Side-chain swaps in a nanobody against peptidyl-prolyl cis-trans isomerase C

The target is bacterial peptidyl-prolyl cis-trans isomerase C.

Target sequence: MGTARARHILVSSQEDCGKLKEQIEGGADFEAIAKEHSQCPSGQSGGDLGEFSPGQMVKEFDQVVFNDEVGKVHGPVKTDFGYHLIEITNRT

Starting nanobody, numbered sequentially rather than by an antibody scheme: QLQLVESGGGLVQAGGSLRLSCTASGSTDVMGWFRQGPGKEREFVAYIVISDGSTYYADSVKGRFTISRDNAKNTLYLQMNSLKSEDTAVYYCAATEGVVSRPKVWGKGTRVTVSS

Predicted structure:
């Protein structure tokens, strides 16, 4: 049984999402950016979503978390909620 | 088994207001509203995290819609103000195990029609 742990930042603009990605890739702290900019309640916890199983998250998010490289920031990823930056912090 | 029953839909003039209700038969971690307009895919409207009351809204409804919950009545509300024709849809109550999660339980929906 495989599970994953991820954190994310949710914003409403693709352009803003891309700018935040560039800041993080340039060395800005993901947790700090999430607390300041994320529109999801999880932002108050640095964007942490805890542990979840395949199929538990919305499709676009789920595809990234279970298929893409652990430890890298992915995105912008479009979901019904807006645009996400996603980092997979663990996958089993 | 968790069940969700919506009510409060109807016909309303543009610029008007309407309040939707959703009664839950059990507990859940996150509740929210989705909607499906004519010829459109279902879209997110708003959700509320039950444990701490934090909320998130789709951009299209921010400032016009308010999600809230009466814990004693196990009832979720959506106050819809300044209604526009594009708000016409079947509104669904939904329950999930967390943020960004797929809903596990859906209500049957309540129809809102906004006329100009």
């Amino acid at each position: 049984m495989g599970t994953a742990r991820a954190r994310h930042i949710l914003v409403s603009s693709q352009e803003d999402c891309g700018k935040l990605k560039e800041q993080i890739e340039g060395g800005a702290d993901f947790e700090a950016i999430a607390k300041e900019h994320s529109q999801c309640p999880s932002g108050q916890s640095g964007g942490d979503l805890g542990e979840f199983s395949p199929g538990q998250m919305v499709k676009e998010f789920d595809q990234v978390v279970f298929n893409d490289e652990v430890g890298k920031v992915h995105g912008p990823v479009k979901t019904d909620f807006g645009y996400h930056l996603i980092e997979i912090t663990n996958r089993t | 088994q968790l069940q969700l029953v919506e009510s409060g839909g109807g016909l309303v003039q543009a610029g008007g207001s309407l309040r939707l209700s959703c009664t839950a038969s059990g507990s859940t971690d996150v509740m929210g509203w989705f909607r499906q307009g004519p010829g459109k895919e279902r879209e997110f409207v708003a959700y509320i995290v039950i444990s701490d009351g934090s909320t998130y809204y789709a951009d299209s409804v921010k400032g016009r819609f308010t999600i809230s919950r009466d814990n004693a009545k196990n009832t979720l509300y959506l106050q819809m103000n300044s209604l526009k024709s594009e708000d016409t849809a079947v509104y669904y109550c939904a329950a999930t195990e967390g943020v960004v999660s797929r809903p596990k339980v859906w209500g049957k929906g309540t129809r809102v029609t906004v006329s100009s």

Every structure and every change in binding described here is computed, not measured.

The first variant makes the swap R102L in the binder, and predicted affinity decreases sharply. R102 lies against target M57 and V58 and hydrogen-bonds to the backbone of target G55 and Q56. Leucine has no polar side chain to offer, but the model cannot place this variant reliably, so the cause is uncertain. The starting nanobody remains the parent sequence.

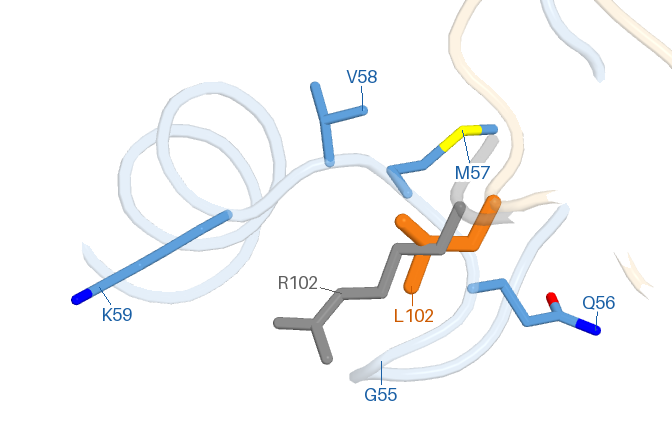
Binder swap R102L, with the old side chain in gray, the new one in orange and target G55 to K59 in blue. Throughout, dashed lines are the polar contacts of just the one model drawn; the discussion ignores those that don't recur across predictions.

The next variant combines V30Y, T96S, V99L and R102L. It is more likely to bind, by the model, and becomes the parent sequence. Where V99 touched only target C40, the longer L99 also reaches target F81. L102 loses the bond to target G55 but keeps the backbone bond with Q56 and the packing against M57 and V58. Binder Y56 moves its hydrogen bond from the backbone of target F81 to that of Q39, while Y30 and S96 make no lasting contact. The added nonpolar contact at 99 may help, though this comparison cannot separate the four swaps.

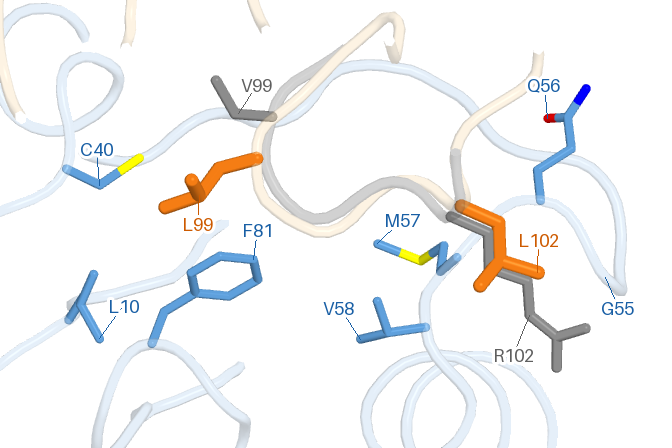
Binder swaps R102L and V99L with target C40, F81 and G55 to V58.

With L102D, predicted affinity decreases, and the parent sequence stays. Aspartate still touches target V58 but gives up M57 and the backbone bond with Q56, and binder L99 loses target F81. A short, charged side chain probably sits poorly against methionine and valine.

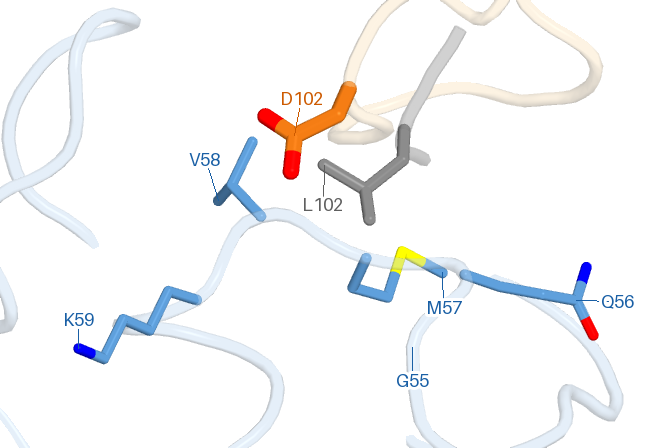
Binder swap L102D beside target G55 to K59.

Together, V49S, D52S, L99V and L102R make the nanobody much less likely to bind, by the model. Binder position 49 loses its contact with target P41, and V99 touches target C40 and P41 but no longer F81. R102 hydrogen-bonds to the target backbone without leucine's packing against M57 and V58. Thinner nonpolar contact is a plausible cause, and none of these swaps is kept.

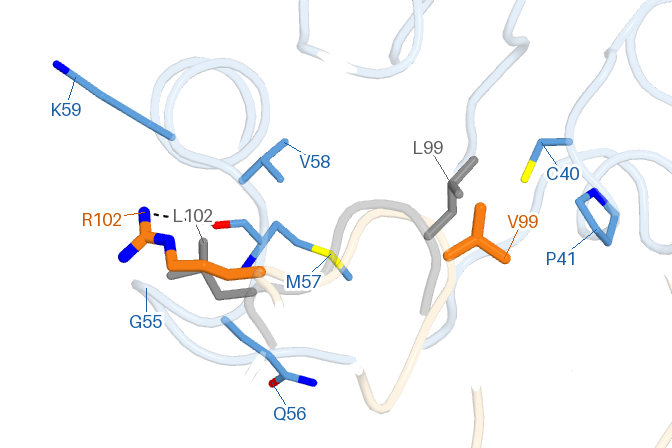
Binder swaps L102R and L99V with target C40, P41 and G55 to K59.

A variant carrying Y47R, V49I, Y56W and L99I shows a large decrease in predicted affinity and is set aside. The new side chains meet much the same target residues as the old ones: C40, P41 and F81. W56 bonds to the backbone of target F81 instead of Q39, but the contacts do not explain so large a loss.

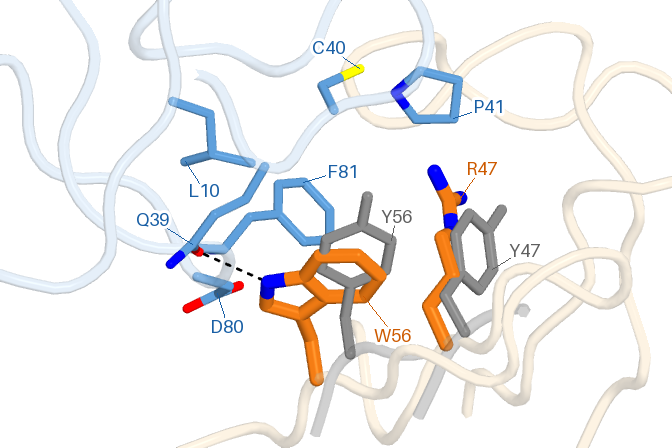
Binder swaps Y56W and Y47R near target L10, Q39, D80 and F81.

Next come Y47R, V49I, L99D and L102D, and predicted affinity falls steeply. No dependable bound arrangement emerges. In the parent sequence the two leucines cover target C40, F81, M57 and V58, and burying carboxylates there would presumably be costly, although the other swaps may contribute.

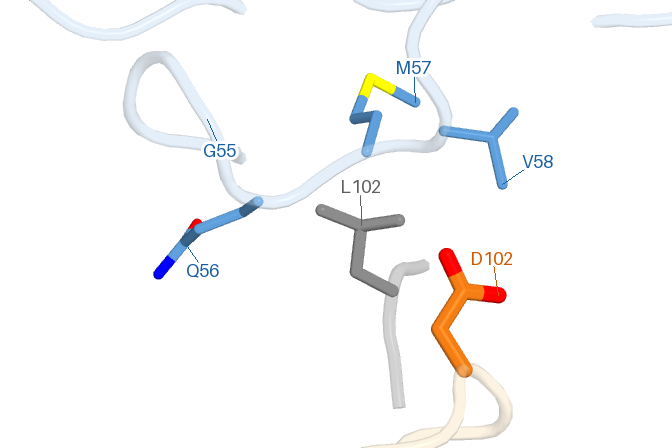
Binder swap L102D beside target G55 to V58, with the variant laid onto the parent's pose.

Pairing L99V with L102P leaves the nanobody far less likely to bind, by the model. V99 keeps target C40 but loses F81, as does binder Y47. P102 still rests on target M57 and V58, yet the backbone bond with Q56 disappears, consistent with proline having no amide hydrogen to donate. Either swap could be responsible, and the parent sequence stands.

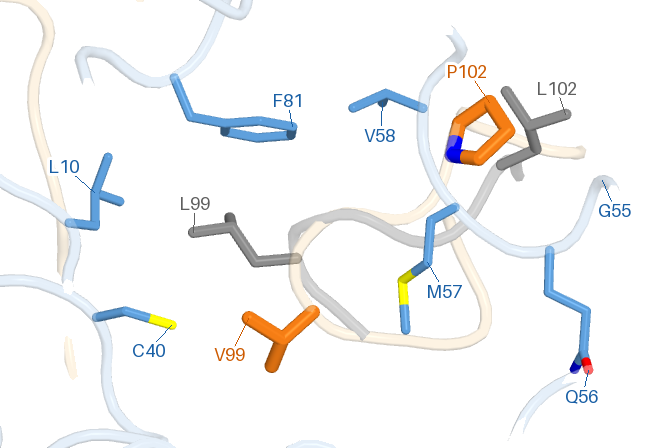
Binder swaps L102P and L99V with target C40, F81 and G55 to V58.

The swaps V49I, S54F, Y56R and L99K greatly decrease predicted affinity. The nanobody docks differently, with F54 against target Q44 and R56 bonding to the backbone of target K35, E36 and S38. K99 holds no steady contact where leucine covered target C40 and F81. The new hydrogen bonds apparently do not make up for what is lost.

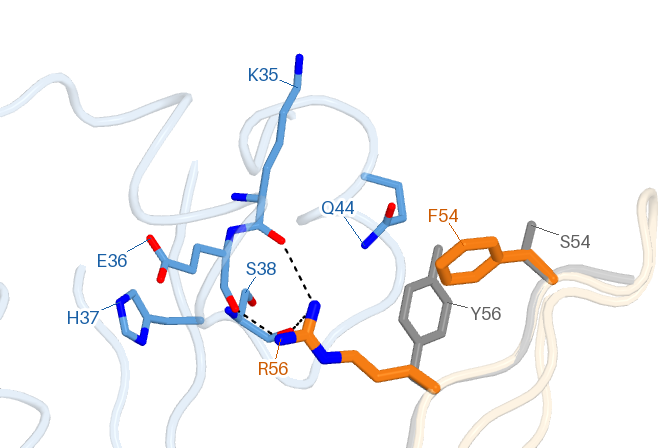
Binder swaps Y56R and S54F with target K35 to S38 and Q44, with the old binder laid onto the new pose.

When L99V is combined with S101G, binding becomes much less likely, by the model, and no trustworthy complex is found. S101 only grazes target F52, Q56, M57 and V58. Glycine could loosen the loop, but the shorter side chain at 99 might be enough to account for the loss.

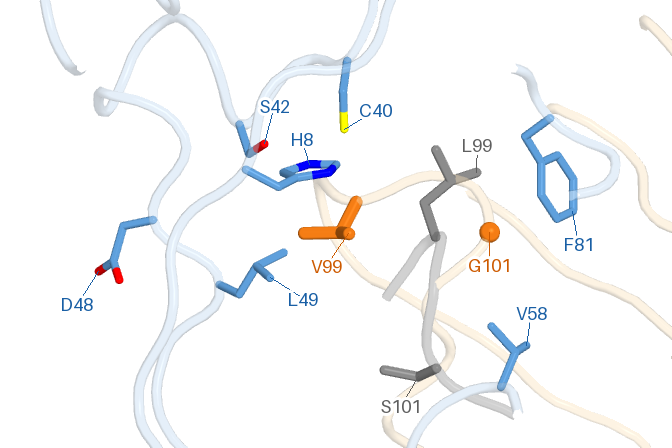
Binder swaps L99V and S101G near target C40, L49, V58 and F81.

For D52S, L99V, S101R and L102D, predicted affinity drops heavily. The model settles on no clear placement, so there are no new contacts to read. Both leucines that pack against the target are removed at once, which leaves the effects of S52 and R101 unknown.

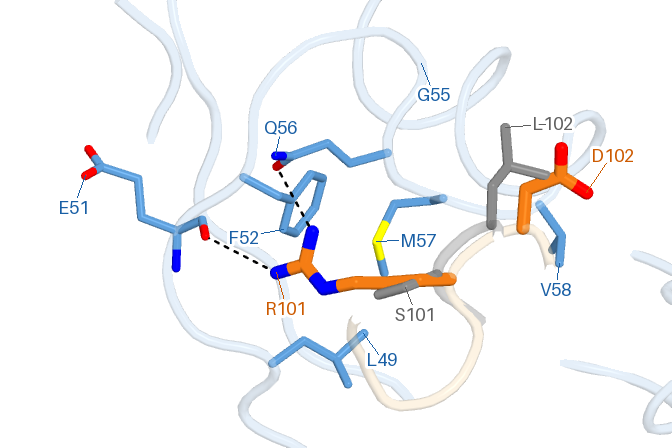
Binder swaps S101R and L102D near target E51, F52 and G55 to V58.

L99V is then made alone on the same parent sequence. Predicted affinity decreases greatly, and the model cannot dock the variant with confidence. This isolates position 99: valine is shorter and branches nearer the backbone, so it probably cannot span target C40 and F81 as leucine does. The result also suggests why R102L fares so badly in the starting nanobody, since L102 seems to need L99 alongside it.

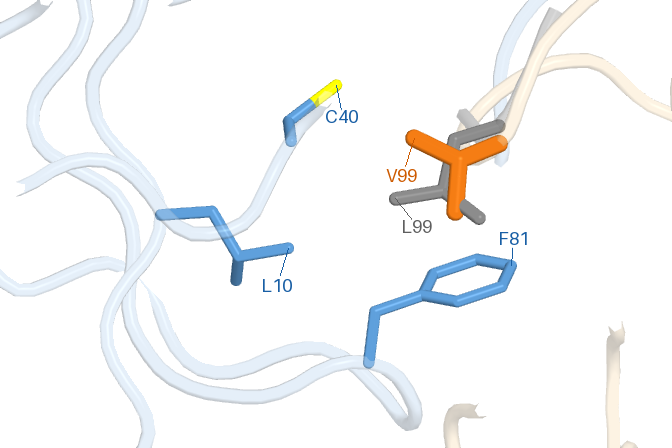
Binder swap L99V with target L10, C40 and F81.

A variant with V49I, D52I, L99F and S101Y is far less likely to bind, by the model, and has no well-defined position on the target. Aromatic rings replace both the leucine on target C40 and F81 and a small serine at the edge of contact. Crowding is possible, though no single swap can be blamed.

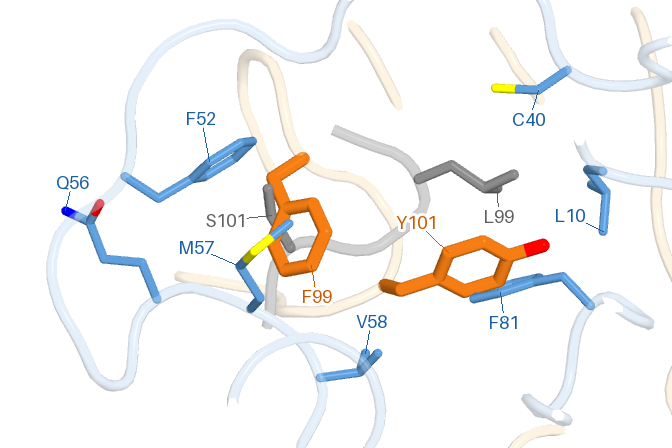
Binder swaps L99F and S101Y near target C40, F52, M57 and F81, with the variant laid onto the parent's pose.

Y56N and K104E together bring a steep decrease in predicted affinity, with no reliable complex, and the parent sequence is again unchanged. Binder Y56 both lies against target F81 and bonds to the backbone of Q39, and asparagine is probably too short to do both. K104 has no lasting target contact, but reversing its charge could also matter.

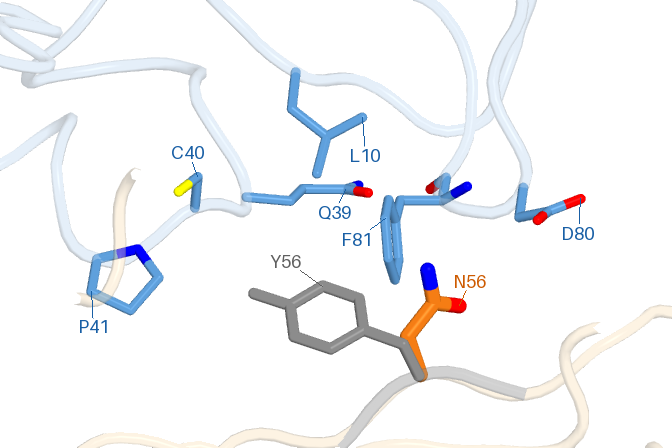
Binder swap Y56N near target L10, Q39 and F81, with the variant laid onto the parent's pose.

With Y47L and E97K, predicted affinity increases, and both swaps enter the parent sequence. L47 lacks the tyrosine's steady contact with target F81, and position 97 has no steady contact before or after. Binder V100 gains packing against target V58. The loop may be seated a little differently, but the contacts do not reveal which swap helps.

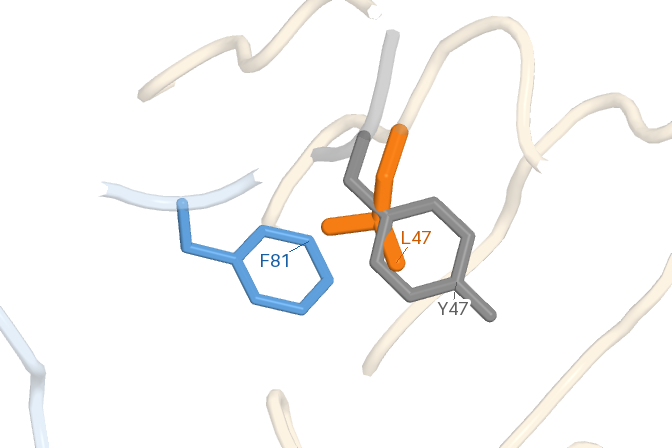
Binder swap Y47L beside target F81.

V49S on its own makes the nanobody more likely to bind, by the model, and is carried forward. Valine and serine both just brush target P41, but binder D52 now packs against that proline, perhaps because the smaller neighbor leaves room. The same swap appeared earlier in a poor variant that also replaced D52 and both leucines, so a group's outcome need not apply to each member.

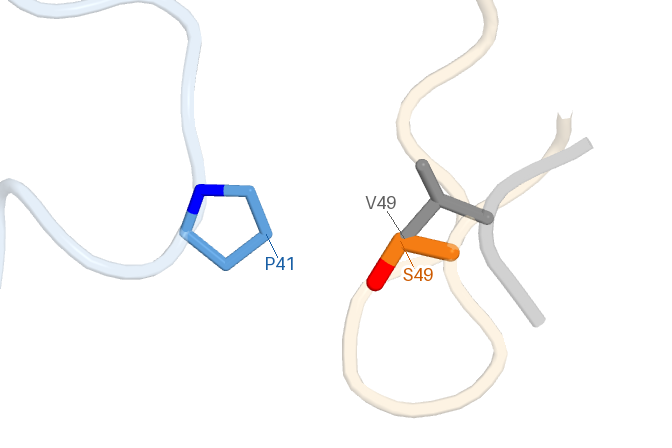
Binder swap V49S beside target P41.

The swap S101L decreases predicted affinity and is not kept. Leucine packs against target Q56 and M57, which serine only skims. Added contact does not guarantee improvement, and here the bulk may disturb how the neighboring binder residues sit.

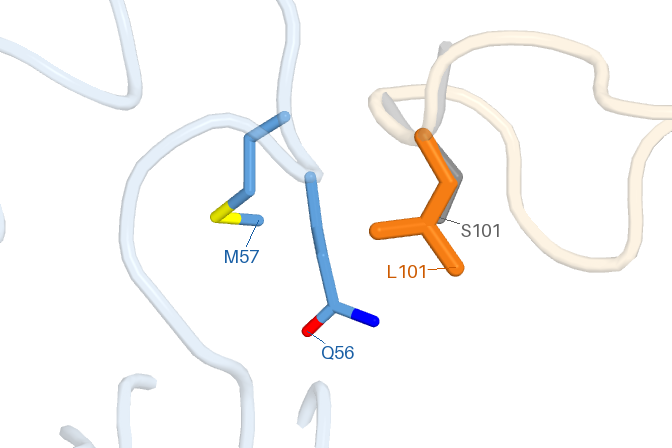
Binder swap S101L beside target Q56 and M57.

With L102P alone, the nanobody is much less likely to bind, by the model, and no convincing complex forms. L102 lies along target Q56, M57 and V58 and shares a backbone hydrogen bond with Q56. Proline lacked that bond in its earlier appearance, so losing it, along with stiffening the loop, is a likely cause.

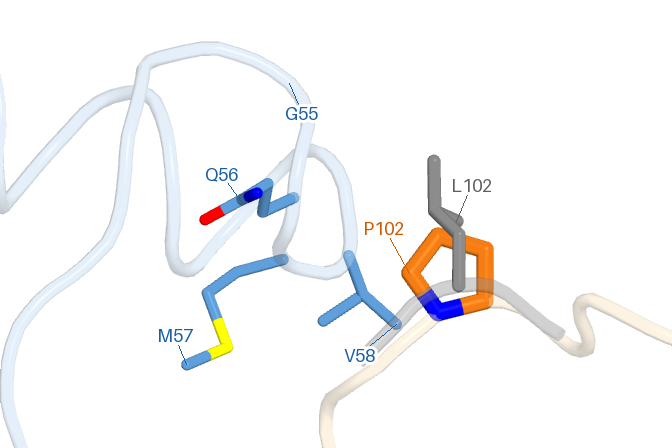
Binder swap L102P beside target G55 to V58.

The best design overall carries V30Y, Y47L, V49S, T96S, E97K, V99L and R102L. Its predicted affinity is far higher than the starting nanobody's, and its interface is modelled with confidence.

Final sequence: QLQLVESGGGLVQAGGSLRLSCTASGSTDYMGWFRQGPGKEREFVALISISDGSTYYADSVKGRFTISRDNAKNTLYLQMNSLKSEDTAVYYCAASKGLVSLPKVWGKGTRVTVSS

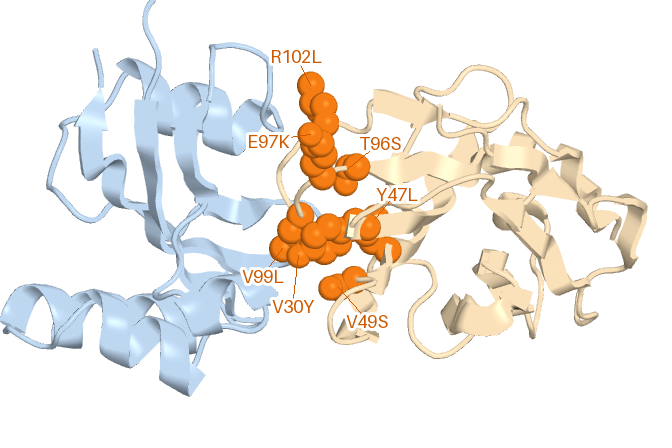
The whole final complex, with the target in pale blue, the binder in pale orange and the side chains that differ from the start as orange spheres.

The predictions favor a binder loop that combines well-fitted nonpolar side chains with backbone hydrogen bonds. Position 99 is best as leucine, spanning target C40 and F81. V100, never varied, packs against target L49, V58 and F61 and pairs with the backbone of V58. Position 101 does better as a small serine than as leucine. With L99 present, position 102 favors leucine, which covers target M57 and V58 and keeps the backbone bond with Q56.

Outside that loop, binder F44, L47 and Y56 gather around target F81 in the final model, with Y56 also touching target L10 and bonding to the backbone of Q39. Serine is favored over valine at binder position 49, with D52 resting on target P41. The predictions argue against valine at 99, leucine's bulk at 101, and aspartate or proline at 102. Charged or aromatic residues at 99 and replacements for Y56 also look unfavorable, though they were tried only alongside other swaps.